Antibody design against a SnoaL-like domain-containing protein

An arginine on a helix marks the binding site of this target, a bacterial SnoaL-like domain-containing protein. Acidic residues and a second arginine lie nearby, and the site extends across a loop with exposed backbone to a helical histidine and phenylalanine. All structures and binding outcomes here are computer predictions, and none has been measured.

Target sequence: MPSHSRDLVQHAWKEFASHDADRIAAVFTEDAEWLAPPGNATALALDCPSHLIGRQAIARFLAEDFPRLFVRDVTVTFHGFHADGDRVVVEETMTATLADGKHYANDYCLVFHLRDGLIHRVREYLDTARGHHMIFGSTA

Starting antibody Fv: VH: QVQLVQSGAEVKKPGASVKVSCKAFGYTSTDEKIHWVRQAPGQGLEWVGWIIPLDGITRYAQKFQGRVTMTRDTSISTAYMELSRLRSDDTAVYYCARRDPGSTYKSEYYWGQGTMVTVSS VL: DIQMTQSPSSVSASVGDRVTIACQASQSIRSFLNWYQQRPGKAPQLLIYKADNLQSGVPSRFSGSGSGTDFTLTINSLQPEDFATYYCQQYYFLTMTFGGGTKLEIK

Co-folded model of the target and the binder:
Amino acid sequence: MPSHSRDLVQHAWKEFASHDADRIAAVFTEDAEWLAPPGNATALALDCPSHLIGRQAIARFLAEDFPRLFVRDVTVTFHGFHADGDRVVVEETMTATLADGKHYANDYCLVFHLRDGLIHRVREYLDTARGHHMIFGSTA
Amino acid sequence: QVQLVQSGAEVKKPGASVKVSCKAFGYTSTDEKIHWVRQAPGQGLEWVGWIIPLDGITRYAQKFQGRVTMTRDTSISTAYMELSRLRSDDTAVYYCARRDPGSTYKSEYYWGQGTMVTVSS
Amino acid sequence: DIQMTQSPSSVSASVGDRVTIACQASQSIRSFLNWYQQRPGKAPQLLIYKADNLQSGVPSRFSGSGSGTDFTLTINSLQPEDFATYYCQQYYFLTMTFGGGTKLEIK
């Protein structure tokens, strides 16, 4: 049977896709943190922090800032949801069309830490070199 | 606390080139953008471009394409802006600036002290 | 590049007046716009971020509004220390471009 933690994270991902800040915020603890790699290309392109502190900051990023860069054709392909107690590891590939019309594809590993049925922390890992190349690299 | 320290004032003749430096103190990251902005005496702020020190990727304002080159030396945490074929209307204070990495949603920038470049015959 | 058009280029006003400054973007920048105050000989200082958010330490007589392409900075009850030049600046995507500035002079 899938764990309760796995089901919570799967539900949360549906809310992330809603672009509704209130729905997104509702799956996080008030003091939740999202830790992306420092200096990642997405944060640089958007002039946003790579470390988001508090559920309102996370919700604004996902609802307002993310769509500034990833403007259409956003598709997430899941390769695994691995739950162990209050931790869920998600492997996924995201593809999208960037604001400048370029194609984006990258692979992600996200570690979700749950507390009281809500997401308390997300640690985002990704290929930062590919991210820089795809977002900032020139097309010949 | 991040500080940006720029090279000193320069006087150049028309047709020459100038290279302004911007050294960062208080951080070691090479993947934050360094912006260059200039201001002619009595005039407004004008964005020149940016460089990402990590990989040297640049973006220049259209007005400066072909005359500006931005480079960096990550071993000394320094970014450079070189402007060629100088004209009298390039006389300005040149600022470097970078984003405040500690702010959650503030788009506040740390600014260098400015470098006066005077182009006169 | 996203062009920012700022008006008026200068304003003369008296202490206590309400002053408005307009900024227009050449394409939608949603709410990703800052307002700066610049005193002579100094680097610009942030007043308003993300169109309508007051920077810490900035007096409440300053306010910002707008989204999309049209934005306004308002100074209610103008004070002597408010005469300076004001700039809008967009940060929507990849560039940092400024309006031409509005010089506010006290009558």

Antibody residues carry HC for the heavy chain or LC for the light chain, and unprefixed residues belong to the target. Numbering runs sequentially along each chain, without an antibody scheme. At the start, R68 lies against LC F32 and hydrogen bonds to the backbone of LC Y91 and LC Y92, while the heavy chain covers D47, C48, H132 and F136. Each trial mutates the best design so far, called the parent, and is judged against it.

Trial 1 makes HC Y105→I in CDR-H3, and in its presence predicted binding appears unaffected. The tyrosine rests against A57 and R60 and hydrogen bonds to D65 and the backbone of A57 and F61. Isoleucine, shorter and without a hydroxyl, only grazes R60. The contacts do not explain why losing so much costs so little.

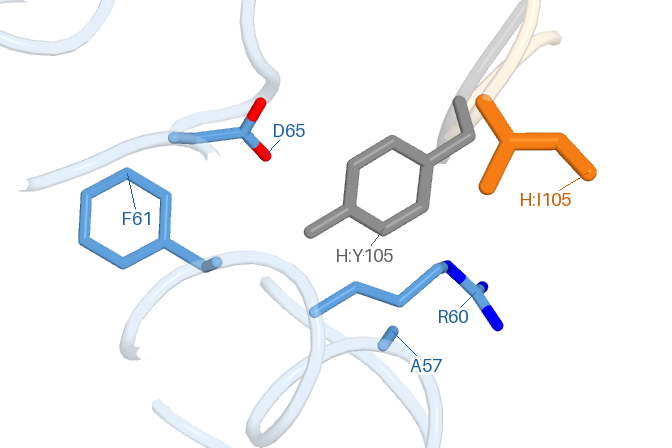
HC Y105→I beside A57, R60, F61 and D65, with the old side chain in gray, the new one in orange and target residues in blue. Dashes in these pictures mark polar contacts in a single prediction; the text counts only contacts that most of the models share.

Trial 2 is HC Y105→W, and the computed consequence is preserved binding. Tryptophan gives up the hydrogen bonds but lies against A57, R60 and D65, while LC F93 gains contact with D100. A larger ring evidently fits here without offering an advantage, so the parent keeps its tyrosine.

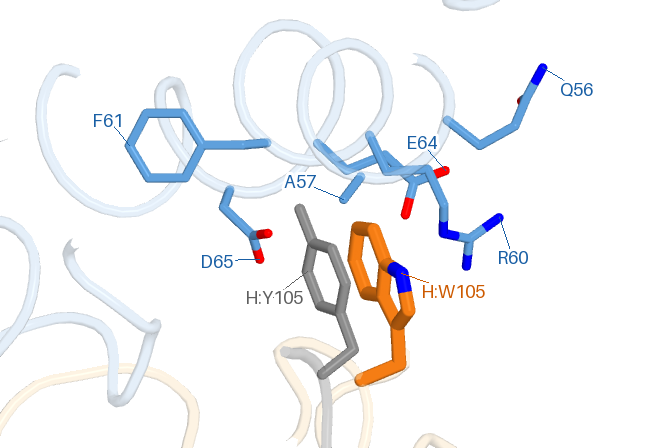
HC Y105→W among target residues A57, R60, F61 and D65.

Trial 3 tests HC Y105→K, and the predicted verdict is neutral. Lysine could in principle pair with D65, but it makes no lasting contact with the target. The starting design therefore seems to depend little on this side chain, and it remains the parent.

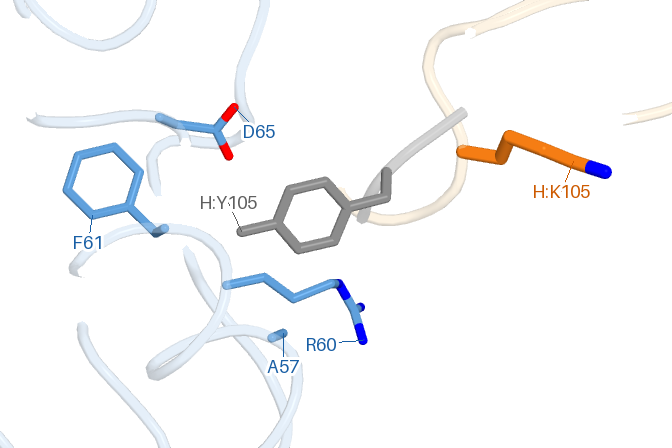
HC Y105→K with target residues A57, R60, F61 and D65.

In trial 4, the HC T104→D variant has higher predicted affinity than the parent. This CDR-H3 threonine only brushes P49, and the aspartate brushes R60 instead. Next door, HC Y105 gains C48 while losing its contacts with A57 and its bond to the F61 backbone, and LC K50 now sits near the like charge of R60. Attraction between the new carboxylate and R60, or a resettling of the loop, may account for the gain, although direct contact is minimal. The mutation is carried forward.

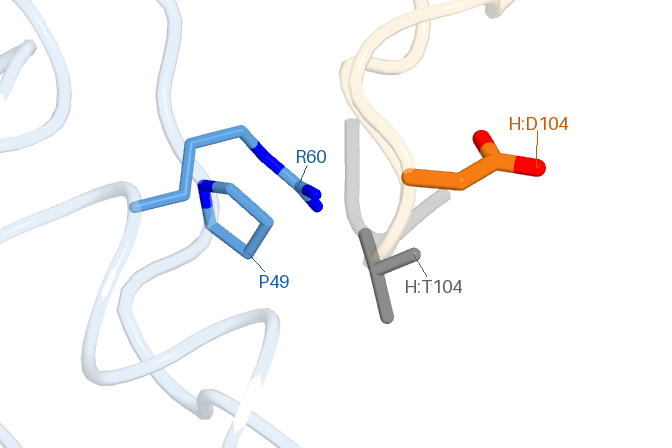
HC T104→D with target residues P49 and R60.

In trial 5, LC F32→K in CDR-L1 is predicted to disfavor binding strongly. The phenylalanine lies against R68, where an aromatic ring suits the flat, positive guanidinium group. With lysine, the antibody cannot be placed reliably on the target, so its new contacts are unknown. Removing the ring and putting a positive charge beside R68 could both contribute, and the parent is retained.

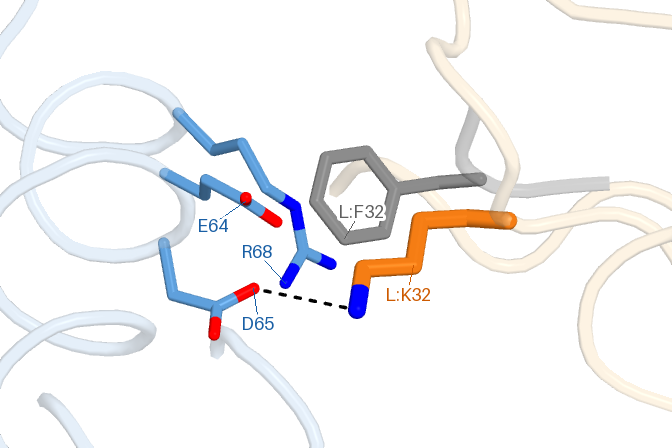
LC F32→K with target residues E64, D65 and R68.

When HC I57→F is applied in trial 6, binding is expected to weaken. In the parent, this CDR-H2 isoleucine fits against H132 and F136, whereas the variant yields no dependable arrangement of the complex. Both side chains are hydrophobic, which suggests that the ring's size or shape is the difficulty. Isoleucine stays.

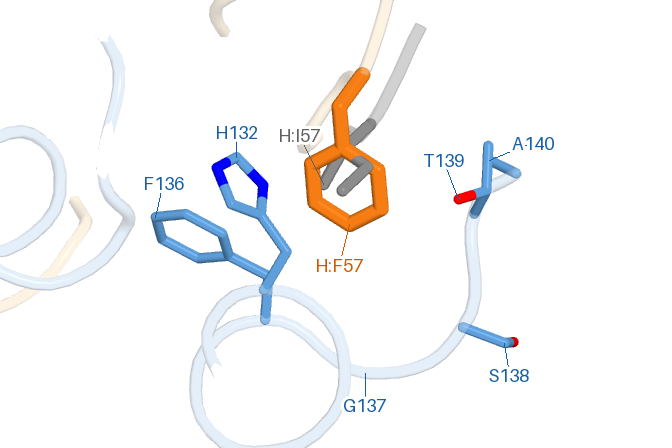
HC I57→F with H132, F136 and the target's tail from G137 to A140.

Trial 7 introduces HC D31→S in CDR-H1, and modelled binding appears unchanged. The aspartate touches G39 and hydrogen bonds to its backbone. Serine makes only glancing contact with P38, G39 and L44, while HC Y105 picks up packing with D65. The G39 bond seems dispensable, but nothing is gained overall and the parent stands.

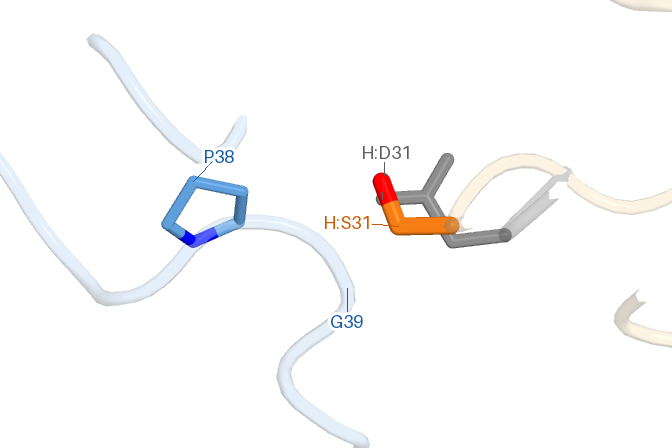
HC D31→S with target residues P38 and G39.

Trial 8 repeats HC Y105→I, now alongside HC D104, and the predicted consequence is weakened binding. In this parent the tyrosine lies against C48, P49 and R60 and hydrogen bonds to D65. Isoleucine holds no consistent contact, and the bond from HC D55 to H132 also disappears. The same mutation is neutral in trial 1, so the neighboring aspartate appears to make the tyrosine matter more. A tolerated substitution is worth retesting once its surroundings change. Tyrosine is kept.

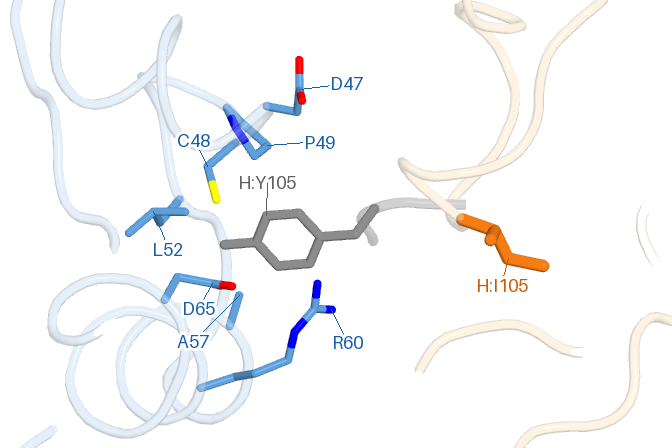
HC Y105→I with target residues C48, P49, R60 and D65.

Trial 9 tests LC F93→M in CDR-L3, and the computed verdict is neutral. The ring touches L69, A99 and D100, whereas methionine finds no stable partner. Elsewhere, LC R30 loses its bond to the E64 backbone and LC L94 leaves F136, but HC K33 gains a bond to the A45 backbone and contact with D47. HC E32 also comes near the like charge of D47. These shifts may roughly cancel, and the parent is unchanged.

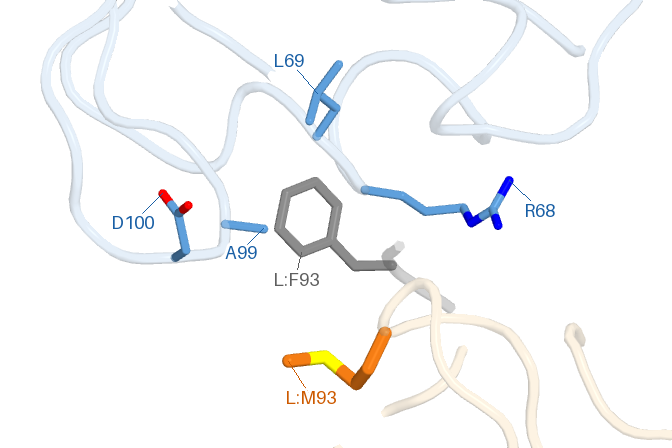
LC F93→M with target residues R68, L69, A99 and D100.

In trial 10, the LC K50→H variant has higher modelled affinity than the parent. The CDR-L2 lysine forms a salt bridge with E64 but also sits close to the positive R60. Histidine hydrogen bonds to both and rests against R60. Being mostly uncharged and able to donate or accept a hydrogen bond, it plausibly suits this pair of opposite charges better. HC R99 also gains a bond to the D47 backbone, and HC Y105 reaches L52 and A57. The mutation joins the parent.

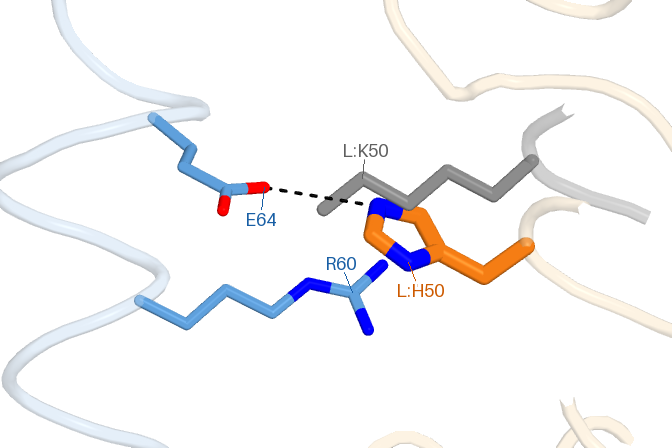
LC K50→H with target residues R60 and E64.

In trial 11, HC Y105→S is predicted to disfavor binding. The tyrosine now nestles among C48, P49, L52, A57, R60, F61 and D65, with hydrogen bonds to D65 and the F61 backbone. Serine keeps a hydroxyl but sustains none of these contacts, probably because it lacks the ring's reach and surface. HC R59 gains contact with F136 but approaches the like charge of K102, as HC K106 does with R60. The mutation is dropped.

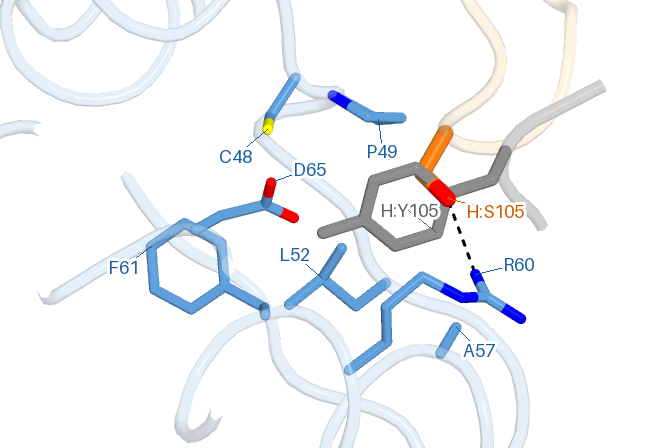
HC Y105→S among target residues C48, P49, L52, A57, R60, F61 and D65.

When HC E32→R is applied in trial 12, binding is expected to strengthen. The CDR-H1 glutamate only skims L44, whereas arginine hydrogen bonds to the C48 backbone. Reversing the charge near the acidic D47 probably helps as well. Around it, HC K33 moves its hydrogen bond from the L44 backbone to that of A45, HC D31 lets go of G39, and HC R99 comes near the like charge of R60. This variant becomes the parent.

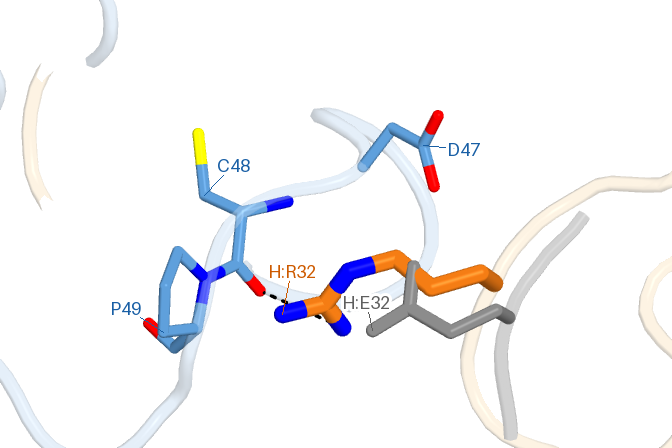
HC E32→R with target residues D47, C48 and P49, the old binder laid onto the new pose.

Trial 13 makes the adjacent mutation HC K33→Q, and in its presence predicted binding appears enhanced. The lysine touches A45 and D47 and bonds to the A45 backbone, but no longer has the D47 salt bridge of the starting design. Glutamine bonds to the backbone of both L44 and A45, while its own backbone bonds to D47. HC R32 adds a bond to the D47 backbone. With that arginine supplying positive charge, a neutral amide may be the better match for this stretch of main chain. The mutation is carried forward.

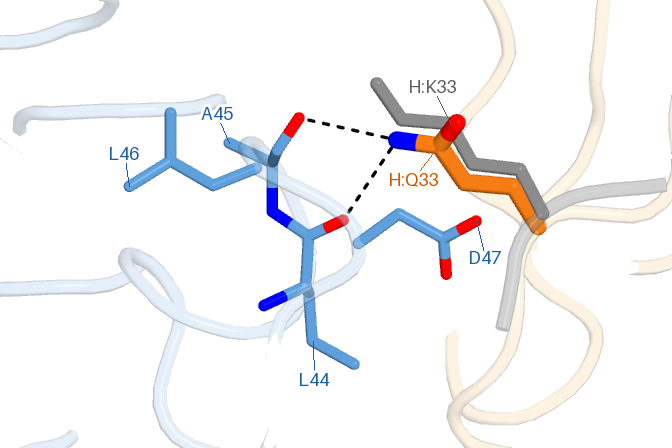
HC K33→Q with target residues L44, A45, L46 and D47.

Trial 14 is LC R30→S in CDR-L1, and the modelled consequence is preserved binding. In this parent the arginine only grazes A63 and E64, and serine just brushes E64. There seems to be little interaction to lose by shortening the side chain, and the parent stays.

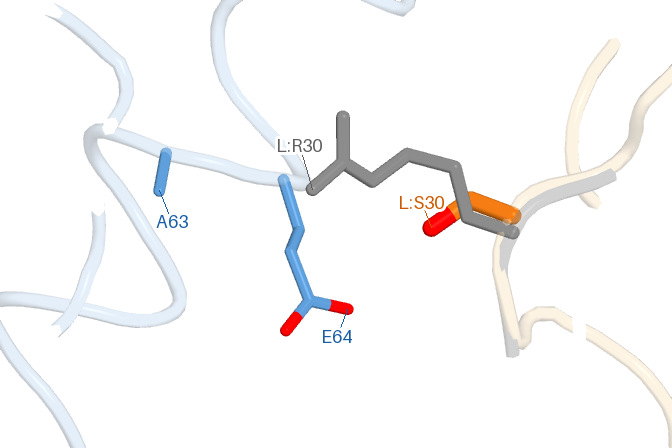
LC R30→S with target residues A63 and E64.

Trial 15 tests HC D55→W in CDR-H2, and the predicted verdict is neutral. Aspartate both touches H132 and hydrogen bonds to it, while tryptophan keeps only the packing. The broad ring may compensate for the bond, or the bond may be worth little. Aspartate is retained.

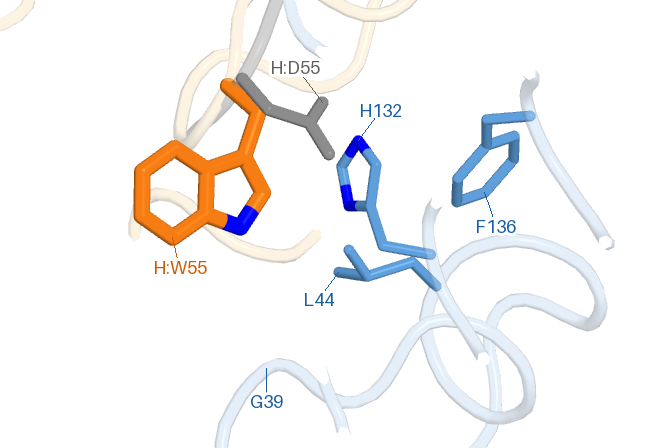
HC D55→W with target residues G39, L44, H132 and F136.

In trial 16, the LC R30→K variant has a computed affinity similar to the parent's. Faint contact with A63 and E64 becomes faint contact with A63 and P67. Together with the serine result, this suggests a peripheral position where neither length nor positive charge counts for much. The mutation is not kept.

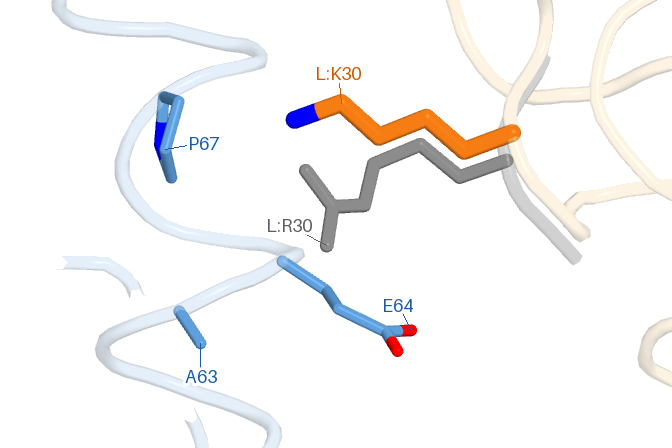
LC R30→K with target residues A63, E64 and P67.

In trial 17, LC H50→W has a neutral influence on predicted binding. Tryptophan lies against R60 and E64 without histidine's hydrogen bonds, and LC R30 gains a salt bridge with E64. These contacts may offset the lost bonds. Both rings also avoid lysine's full positive charge beside R60, which may matter more than any particular bond. Histidine stays.

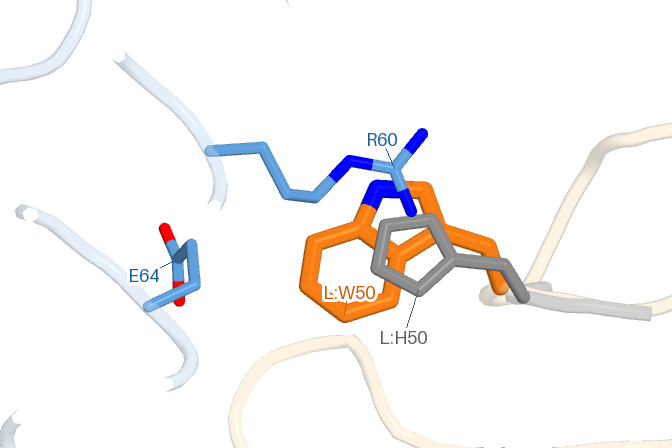
LC H50→W with target residues R60 and E64.

The best design overall comes from trial 13 and carries HC E32→R/K33→Q/T104→D with LC K50→H. It is predicted to bind far better than the start, and its interface is modelled with confidence.

Final sequence: VH: QVQLVQSGAEVKKPGASVKVSCKAFGYTSTDRQIHWVRQAPGQGLEWVGWIIPLDGITRYAQKFQGRVTMTRDTSISTAYMELSRLRSDDTAVYYCARRDPGSDYKSEYYWGQGTMVTVSS VL: DIQMTQSPSSVSASVGDRVTIACQASQSIRSFLNWYQQRPGKAPQLLIYHADNLQSGVPSRFSGSGSGTDFTLTINSLQPEDFATYYCQQYYFLTMTFGGGTKLEIK

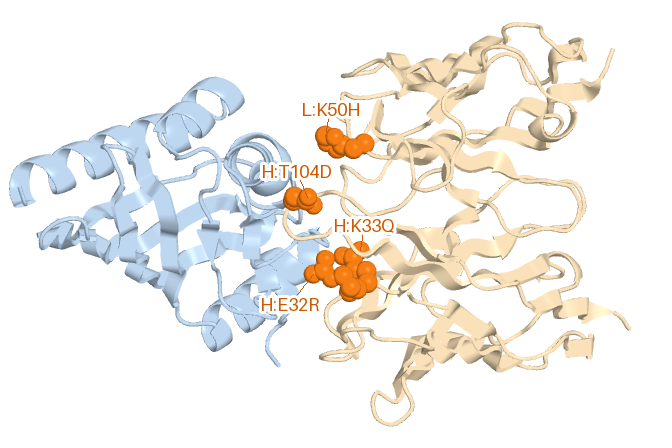
The whole final complex, with the target in pale blue, the antibody in pale orange and side chains that differ from the start as orange spheres.

Along L44 to C48, the predictions favor side chains that donate hydrogen bonds to the target's backbone. HC R32, HC Q33 and HC R99 fill that role, and HC R32 also forms a salt bridge with D47 in the final complex. Around R60 they favor aspartate at HC 104 and a largely uncharged ring at LC 50, either histidine or tryptophan. Once HC D104 is present, they prefer tyrosine at HC 105, spanning the C48 loop and the helix that bears D65. They also favor keeping the aromatic LC F32 against R68, which the LC Y91 and LC Y92 backbone holds, and the compact, hydrophobic HC I57 against H132 and F136.

HC 31, HC 55, LC 30 and LC 93 accept the substitutions tried without a predicted gain. The predictions argue against lysine at LC 50 beside R60, glutamate at HC 32 near D47, phenylalanine at HC 57, isoleucine or serine at HC 105 alongside HC D104, and above all lysine at LC 32 next to R68.